Scientist: An aspartate at the end of a helix marks this site on an XRE family transcriptional regulator from Chloroflexota. The target sequence, possibly a single domain, is: MKITAYVSGALTGGDEIELLKHFYERIAETCKSAGIDAYVPHLVSDPIGNPNMTPEEVYDLDRRQVLDSNLLVAYVGYPSLGVGQEIEIARENNIPVVMLMENDRRISRMARGNPAVVAEIHFTDQDDALHQLSHWLKEWKA

The starting binder is a nanobody, numbered sequentially along its chain: QVQLVESGGGLVQVGGSLRLSCVVSGSDFSLAMIGWYRQAPGKRREMVADITRRGNIKYAGSVKGRFTISRDNAKKTSYLQMNNVKPEDTGVYYCRLVYNRMYWGQGTQVTVSS

Folding the sequences together gives this model.
Amino acid sequence: MKITAYVSGALTGGDEIELLKHFYERIAETCKSAGIDAYVPHLVSDPIGNPNMTPEEVYDLDRRQVLDSNLLVAYVGYPSLGVGQEIEIARENNIPVVMLMENDRRISRMARGNPAVVAEIHFTDQDDALHQLSHWLKEWKA
Amino acid sequence: QVQLVESGGGLVQVGGSLRLSCVVSGSDFSLAMIGWYRQAPGKRREMVADITRRGNIKYAGSVKGRFTISRDNAKKTSYLQMNNVKPEDTGVYYCRLVYNRMYWGQGTQVTVSS
Repeated sequence: MKITAYVSGALTGGDEIELLKHFYERIAETCKSAGIDAYVPHLVSDPIGNPNMTPEEVYDLDRRQVLDSNLLVAYVGYPSLGVGQEIEIARENNIPVVMLMENDRRISRMARGNPAVVAEIHFTDQDDALHQLSHWLKEWKA
Repeated sequence: QVQLVESGGGLVQVGGSLRLSCVVSGSDFSLAMIGWYRQAPGKRREMVADITRRGNIKYAGSVKGRFTISRDNAKKTSYLQMNNVKPEDTGVYYCRLVYNRMYWGQGTQVTVSS
């Protein structure tokens, strides 16, 4: 069985979103190094980079991709309605969620309390996040 | 380099049948979602059918019961069987592959004649 992950993270907002998109790609690379294929929404349906997709098309595609995954890897350090919706879709379909957030970052209790969340990774910087994620994925897969 | 090549289009009489094929190269087909879209002149490209990596299928309401999508992972091919075609099925049919990016074929024309 191929194991797949959906990389969830904010795609709209201020200038820092472009740096975060790179982080999501690094998350996907970390998953692949652990033998887990990864879907990265902004490479396919980025609302800024792919404006020709309607909201209905983006919703349907992303929902289908979450449903087709075994794991949701969610960066929640930057608020996103889309990430919140994806976590709830995962919960409804028994897909586990691992959350990534900076140390001391205040994150919605509604999101952290979602029963699909099986782990929280609190990190100091992106390299630390990826190292912790790599270790977590190894244990989770075993 | 990912390439998608559609074939099987052409002229078909109302009520007839046609089978479209999409051959994919340069990608891990077995990990991808594959679908068929169509565009009539002056209209937006619309979804016809898709099939996920796990085999879950979705059809547009307008083709449900008449069209069948399938995939053959060994041949890296998706098929769209079009039965009982109607004039509104006329258009350019594109296959779409979703893996780490979204890829489109160049399209194949289907024309339903009365």

Colleague: That aspartate is the target's Asp68, which faces the nanobody's CDR2, while CDR1 lies by the target's Lys2 and Asp37. Every structure and outcome here is computed rather than measured. Each variant is compared with the baseline, the best design so far.

Scientist: The binder's Tyr99, in CDR3, hydrogen-bonds to the target's Asp37 and rests against it. Give me a call on Tyr99→Phe: keep, cut, or indifferent?

Colleague: Keep; predicted binding improves, so this becomes the baseline. Phe99 lies along the target's strand at Asp37, Ala38 and Tyr39, and the binder's Asn100 gains a hydrogen bond to Ala38's backbone. Without its hydroxyl, the ring probably settles more snugly.

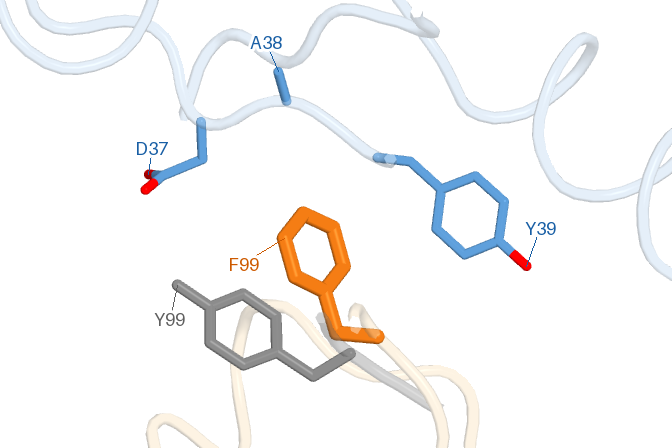
Tyr99→Phe beside Asp37, Ala38 and Tyr39, with the old side chain gray, the new one orange and target residues blue. The close-ups each come from a single predicted structure, whose polar contacts are dashed; a bond that most other predictions lack is treated as absent in the text.

Scientist: The binder's Asp28 forms a salt bridge with the target's Lys2, and its Arg53 bonds to Lys2, Thr4 and Asp68. Does Asp28→Tyr + Arg53→Leu bring stronger binding?

Colleague: No, predicted binding weakens sharply, and no reliable pose emerges. Both changes remove a charge that complements the target, but their effects can't be separated.

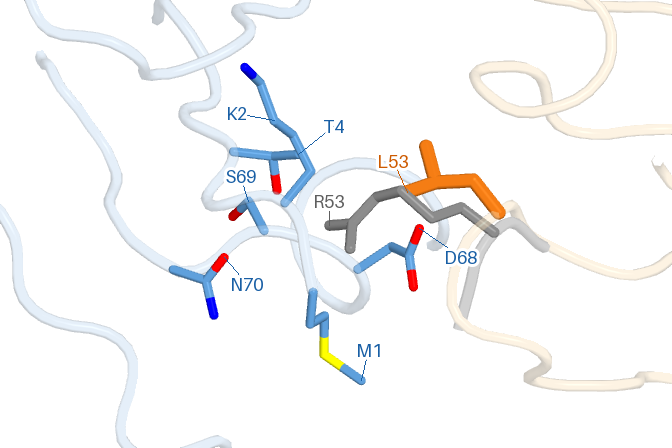
Arg53→Leu near the target's Lys2, Thr4 and Asp68.

Scientist: Arg96, in the binder's CDR3, only grazes the target's Leu61. Does Arg96→Thr tend to improve or spoil binding?

Colleague: It is predicted to spoil it badly, leaving the docking uncertain. So faint a contact doesn't explain that; the arginine may support the loop's shape.

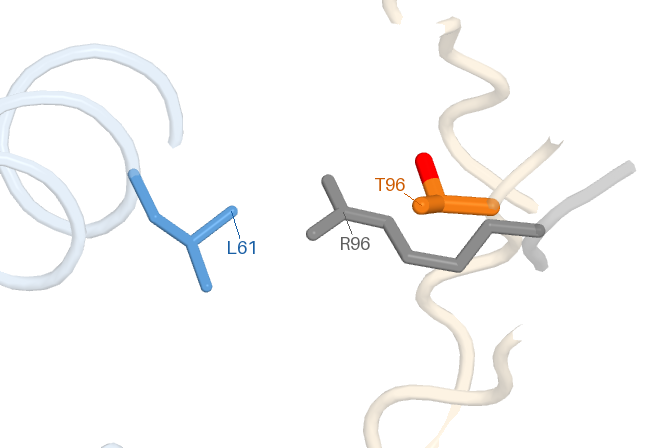
Arg96→Thr near the target's Leu61.

Scientist: In CDR1, Ser30 hydrogen-bonds to the target's Lys2, and Leu31 sits against Lys2 and Asp37. Is Ser30→Val + Leu31→Asp worse than the baseline?

Colleague: Yes, far worse in the prediction. Val30 finds no lasting partner, Asp31 brings a negative charge close to Asp37, and the binder's Asp28 loses its salt bridge. Repulsion is plausible, though either change could contribute.

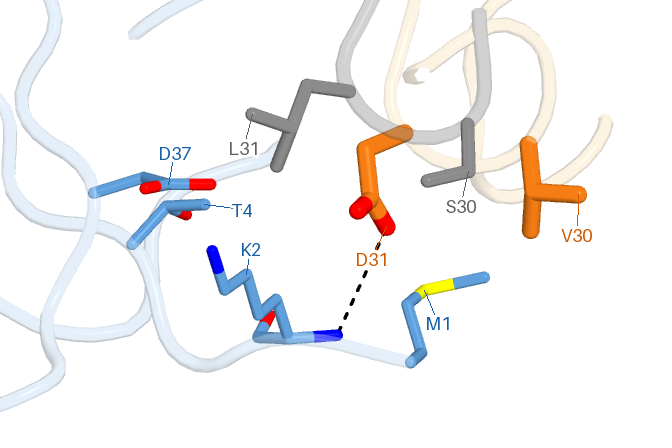
Ser30→Val + Leu31→Asp near the target's Lys2 and Asp37.

Scientist: CDR2's Ile57 just brushes the target's Arg64. Your call on Ile57→Leu?

Colleague: Indifferent; predicted binding is flat, and Ile57 stays. Leucine is equally peripheral, which probably explains why the swap matters little.

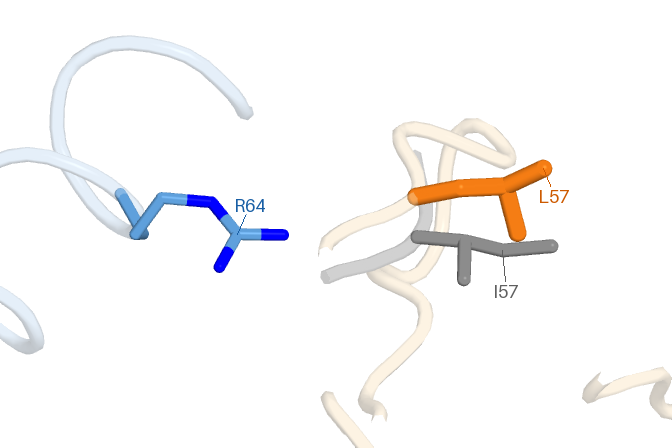
Ile57→Leu near the target's Arg64.

Scientist: The binder's Arg54 leans on the target's Met1 and Asp68. Does Arg54→Ile strengthen binding?

Colleague: No, computed binding falls steeply, with no dependable placement. A branched hydrocarbon seems a poor replacement for a long, positive side chain beside an aspartate.

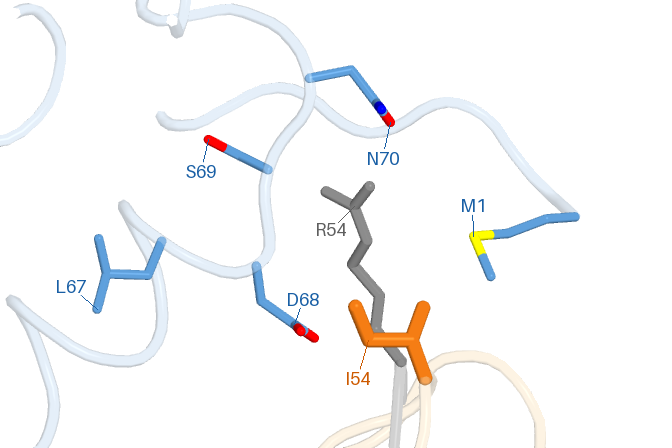
Arg54→Ile, laid onto the earlier design's pose, near the target's Met1 and Asp68.

Scientist: Back to the binder's Arg96 and its light touch on the target's Leu61. Would Arg96→Val help or hurt?

Colleague: It is expected to hurt greatly, and the pose is again unresolved. Polar threonine and nonpolar valine fare alike, suggesting that arginine's length or charge matters in a way the contacts don't reveal.

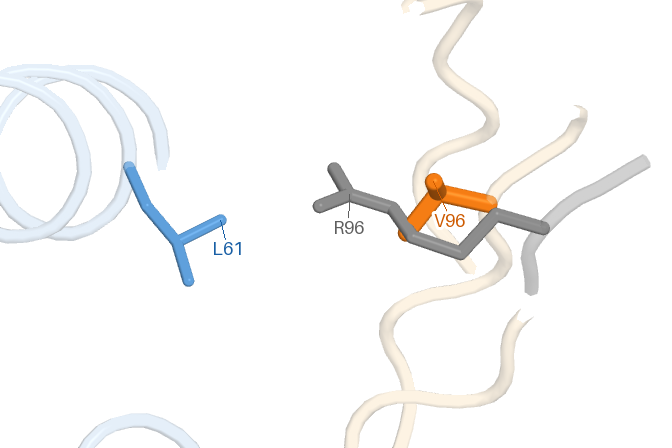
Arg96→Val near the target's Leu61.

Scientist: Is Arg54→His, at the binder position touching the target's Met1 and Asp68, worse than the baseline?

Colleague: Yes, much worse as modelled, with no trustworthy arrangement of the chains. Histidine is polar but shorter and mostly neutral, so polarity alone seems insufficient.

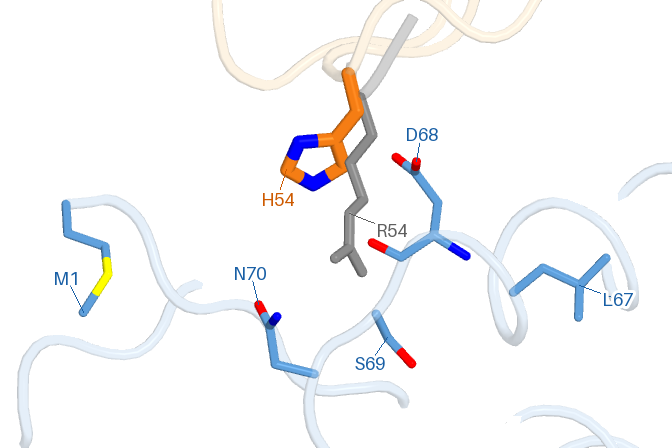
Arg54→His near the target's Met1 and Asp68.

Scientist: The binder's Asp28 pairs with the target's Lys2. Asp28→Glu: keep, cut, or indifferent?

Colleague: Indifferent; predicted binding holds level, and Asp28 remains. Glu28 makes no persistent target contact, so that salt bridge appears dispensable.

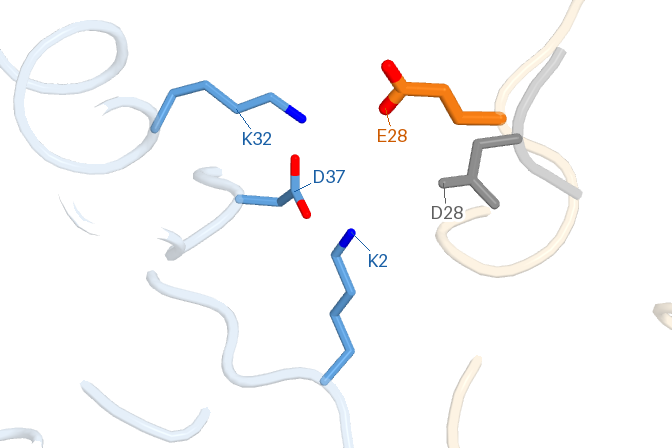
Asp28→Glu near the target's Lys2, Lys32 and Asp37.

Scientist: Does Arg54→Asn, again replacing the binder's contact with the target's Met1 and Asp68, give stronger binding?

Colleague: No, predicted binding is far weaker. Asn54 does hydrogen-bond to Asp68's side chain and backbone, but contacts elsewhere lapse, including the binder's Phe99 against the target's Tyr39. All the replacements here lack arginine's reach and full positive charge, the likely common cause.

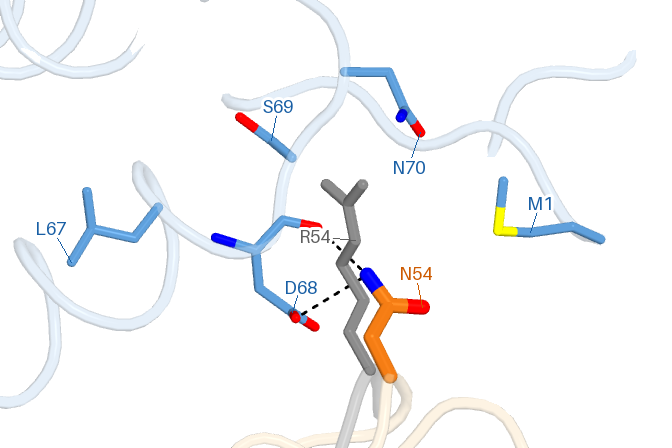
Arg54→Asn near the target's Met1 and Asp68.

Scientist: The binder's Leu31 nestles against the target's Lys2 and Asp37. Does Leu31→Phe improve or spoil binding?

Colleague: It spoils it severely in the prediction, and no convincing complex forms. The rigid ring may be too bulky for a spot that accommodates leucine.

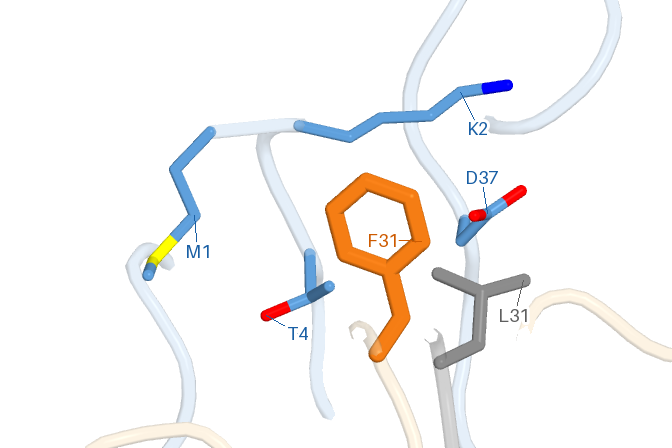
Leu31→Phe near the target's Lys2 and Asp37.

Scientist: The binder's Ser30 bonds to the target's Lys2. Its Asn100 bonds to the backbone of Ala38 and Val40 and touches Tyr39, Val40 and Leu43. Is Ser30→Thr + Asn100→Ile worse than the baseline?

Colleague: No, they're predicted to be comparable, so the baseline stands. Thr30 hardly reaches Lys2, and Ile100 skims Ala38, Leu43 and Val44. Meanwhile, the binder's Arg54 gains a salt bridge with the target's Asp68, and Arg53 a hydrogen bond to Asn70, which may offset the losses.

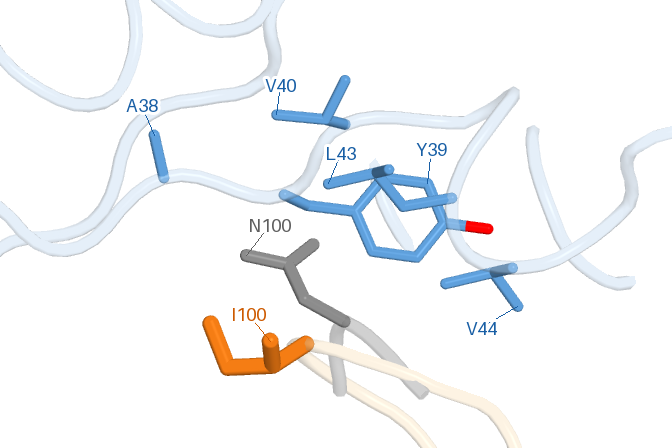
Asn100→Ile near the target's Ala38, Leu43 and Val44.

Scientist: CDR2's Thr52 hydrogen-bonds to and presses on the target's Asp68, while CDR3's Arg101 grazes Val44. What's your call on Thr52→Ser + Arg101→Gly?

Colleague: Keep; predicted binding improves, and both changes enter the baseline. Ser52 retains the hydrogen bond, the binder's Arg53 now rests on Asp68, and Gly101 lightly meets the target's Leu43 and Val44. Smaller residues may let the loops settle better, but neither change can take the credit alone.

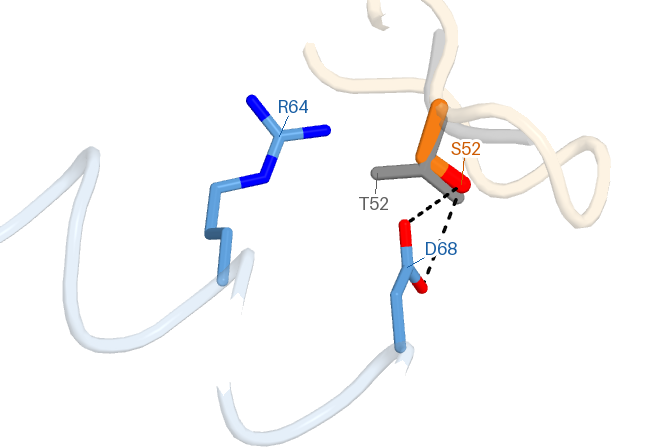
Thr52→Ser near the target's Arg64 and Asp68.

Scientist: The binder's Met102 lies against the target's Val44 and Met53. Does Met102→Gln bring stronger binding?

Colleague: No, predicted binding weakens. Gln102 gives up that packing for a hydrogen bond to the target's Asn50, apparently a poor trade beside a hydrophobic patch.

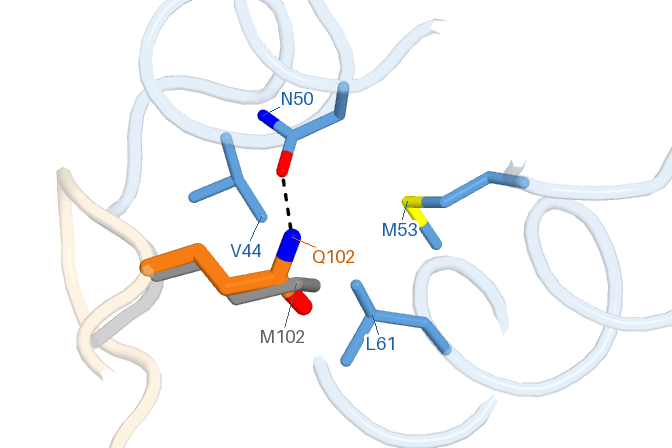
Met102→Gln near the target's Val44, Asn50 and Met53.

Scientist: The binder's Asn100 still bonds to the target's backbone at Ala38 and Val40. Does Asn100→Met tend to improve or spoil binding?

Colleague: It is expected to spoil it considerably. Met100 scarcely contacts Ala38, and the binder's Phe99 loses the target's Ala38 and Tyr39. The variant with isoleucine also lacks those hydrogen bonds yet holds level, so methionine's longer chain may be disturbing the neighboring ring.

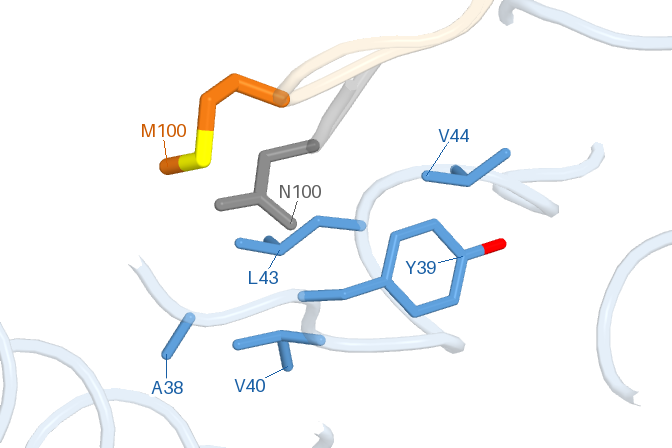
Asn100→Met near the target's Ala38, Tyr39 and Val40.

Scientist: The binder's Arg53 now bonds to the target's Thr4, Gln65 and Asp68 backbone, while its Phe99 covers Asp37, Ala38 and Tyr39. Is Arg53→Leu + Phe99→Ile worse than the baseline?

Colleague: Yes, it is modelled as worse. Leu53 keeps only packing against Asp68, and Ile99 has no stable hold on the target. The lost hydrogen bonds, the lost ring, or both could be responsible.

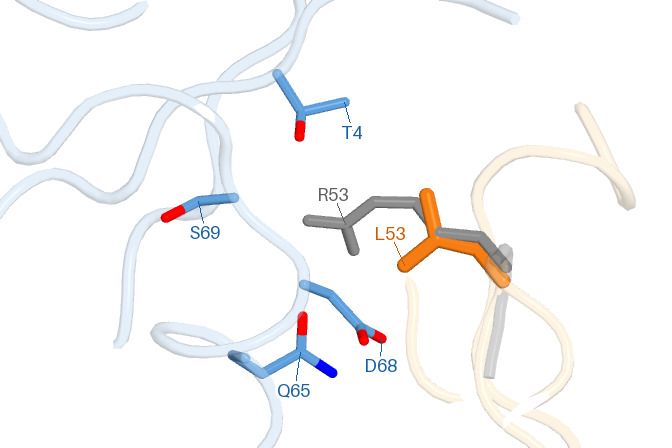
Arg53→Leu near the target's Thr4, Gln65 and Asp68.

Scientist: And Phe99→Trp, replacing the binder's ring on the target's Asp37, Ala38 and Tyr39: keep, cut, or indifferent?

Colleague: Keep; predicted binding improves. Trp99 covers the same residues, and the binder's Met33 gains contact with the target's Leu61. The broader ring probably covers the strand more fully.

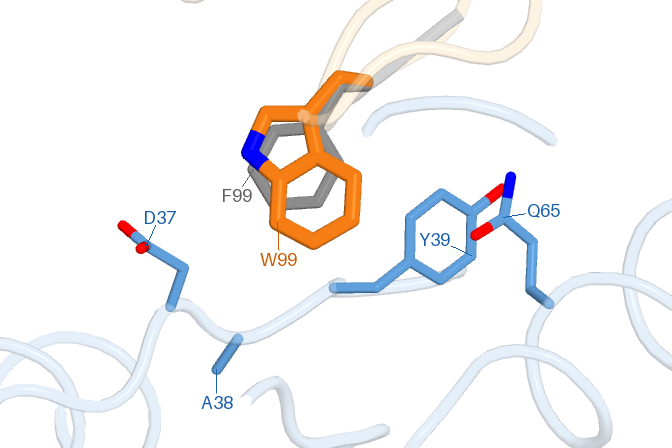
Phe99→Trp beside the target's Asp37, Ala38 and Tyr39.

Scientist: Which design comes out best overall?

Colleague: That one, carrying Thr52→Ser + Tyr99→Trp + Arg101→Gly. It is predicted to bind far better than the start, with a confidently modelled interface. Its sequence is: QVQLVESGGGLVQVGGSLRLSCVVSGSDFSLAMIGWYRQAPGKRREMVADISRRGNIKYAGSVKGRFTISRDNAKKTSYLQMNNVKPEDTGVYYCRLVWNGMYWGQGTQVTVSS

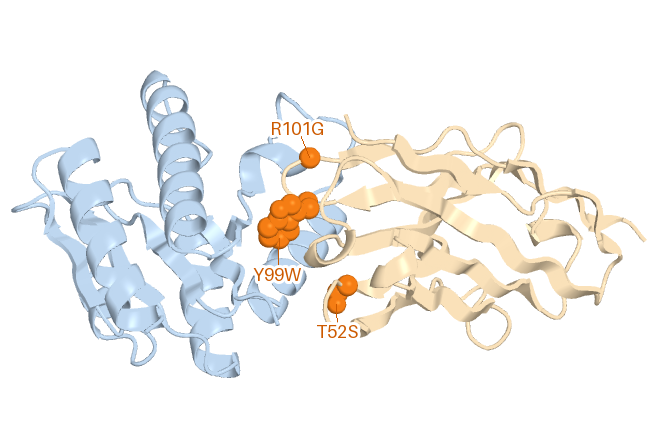
The final complex, with the target pale blue, the binder pale orange and the side chains that differ from the start as orange spheres.

Scientist: So what does this target want from a binder?

Colleague: Around the target's Asp68, the predictions favor a small hydroxyl at binder position 52 and arginine at 54. Arg53 bonds extensively there too, though it is never changed alone. The binder's Asp50 and Lys58 complement the target's Arg64 and Asp60, but go untested.

Along the target's strand from Asp37 to Val40, they favor a large aromatic at 99, tryptophan above phenylalanine above tyrosine, and asparagine at 100 to bond with the backbone. The hydrophobic surface of Val44, Met53 and Leu61 is met by the binder's Val98, Met102 and Met33. They also favor keeping the binder's Leu31 and Arg96, with Gly101 accompanying Ser52, while positions 28 and 57 tolerate conservative changes.

The changes to avoid are shorter, uncharged residues at 54 or 96, methionine at 100, glutamine at 102, phenylalanine at 31, and probably a negative charge facing the target's Asp37.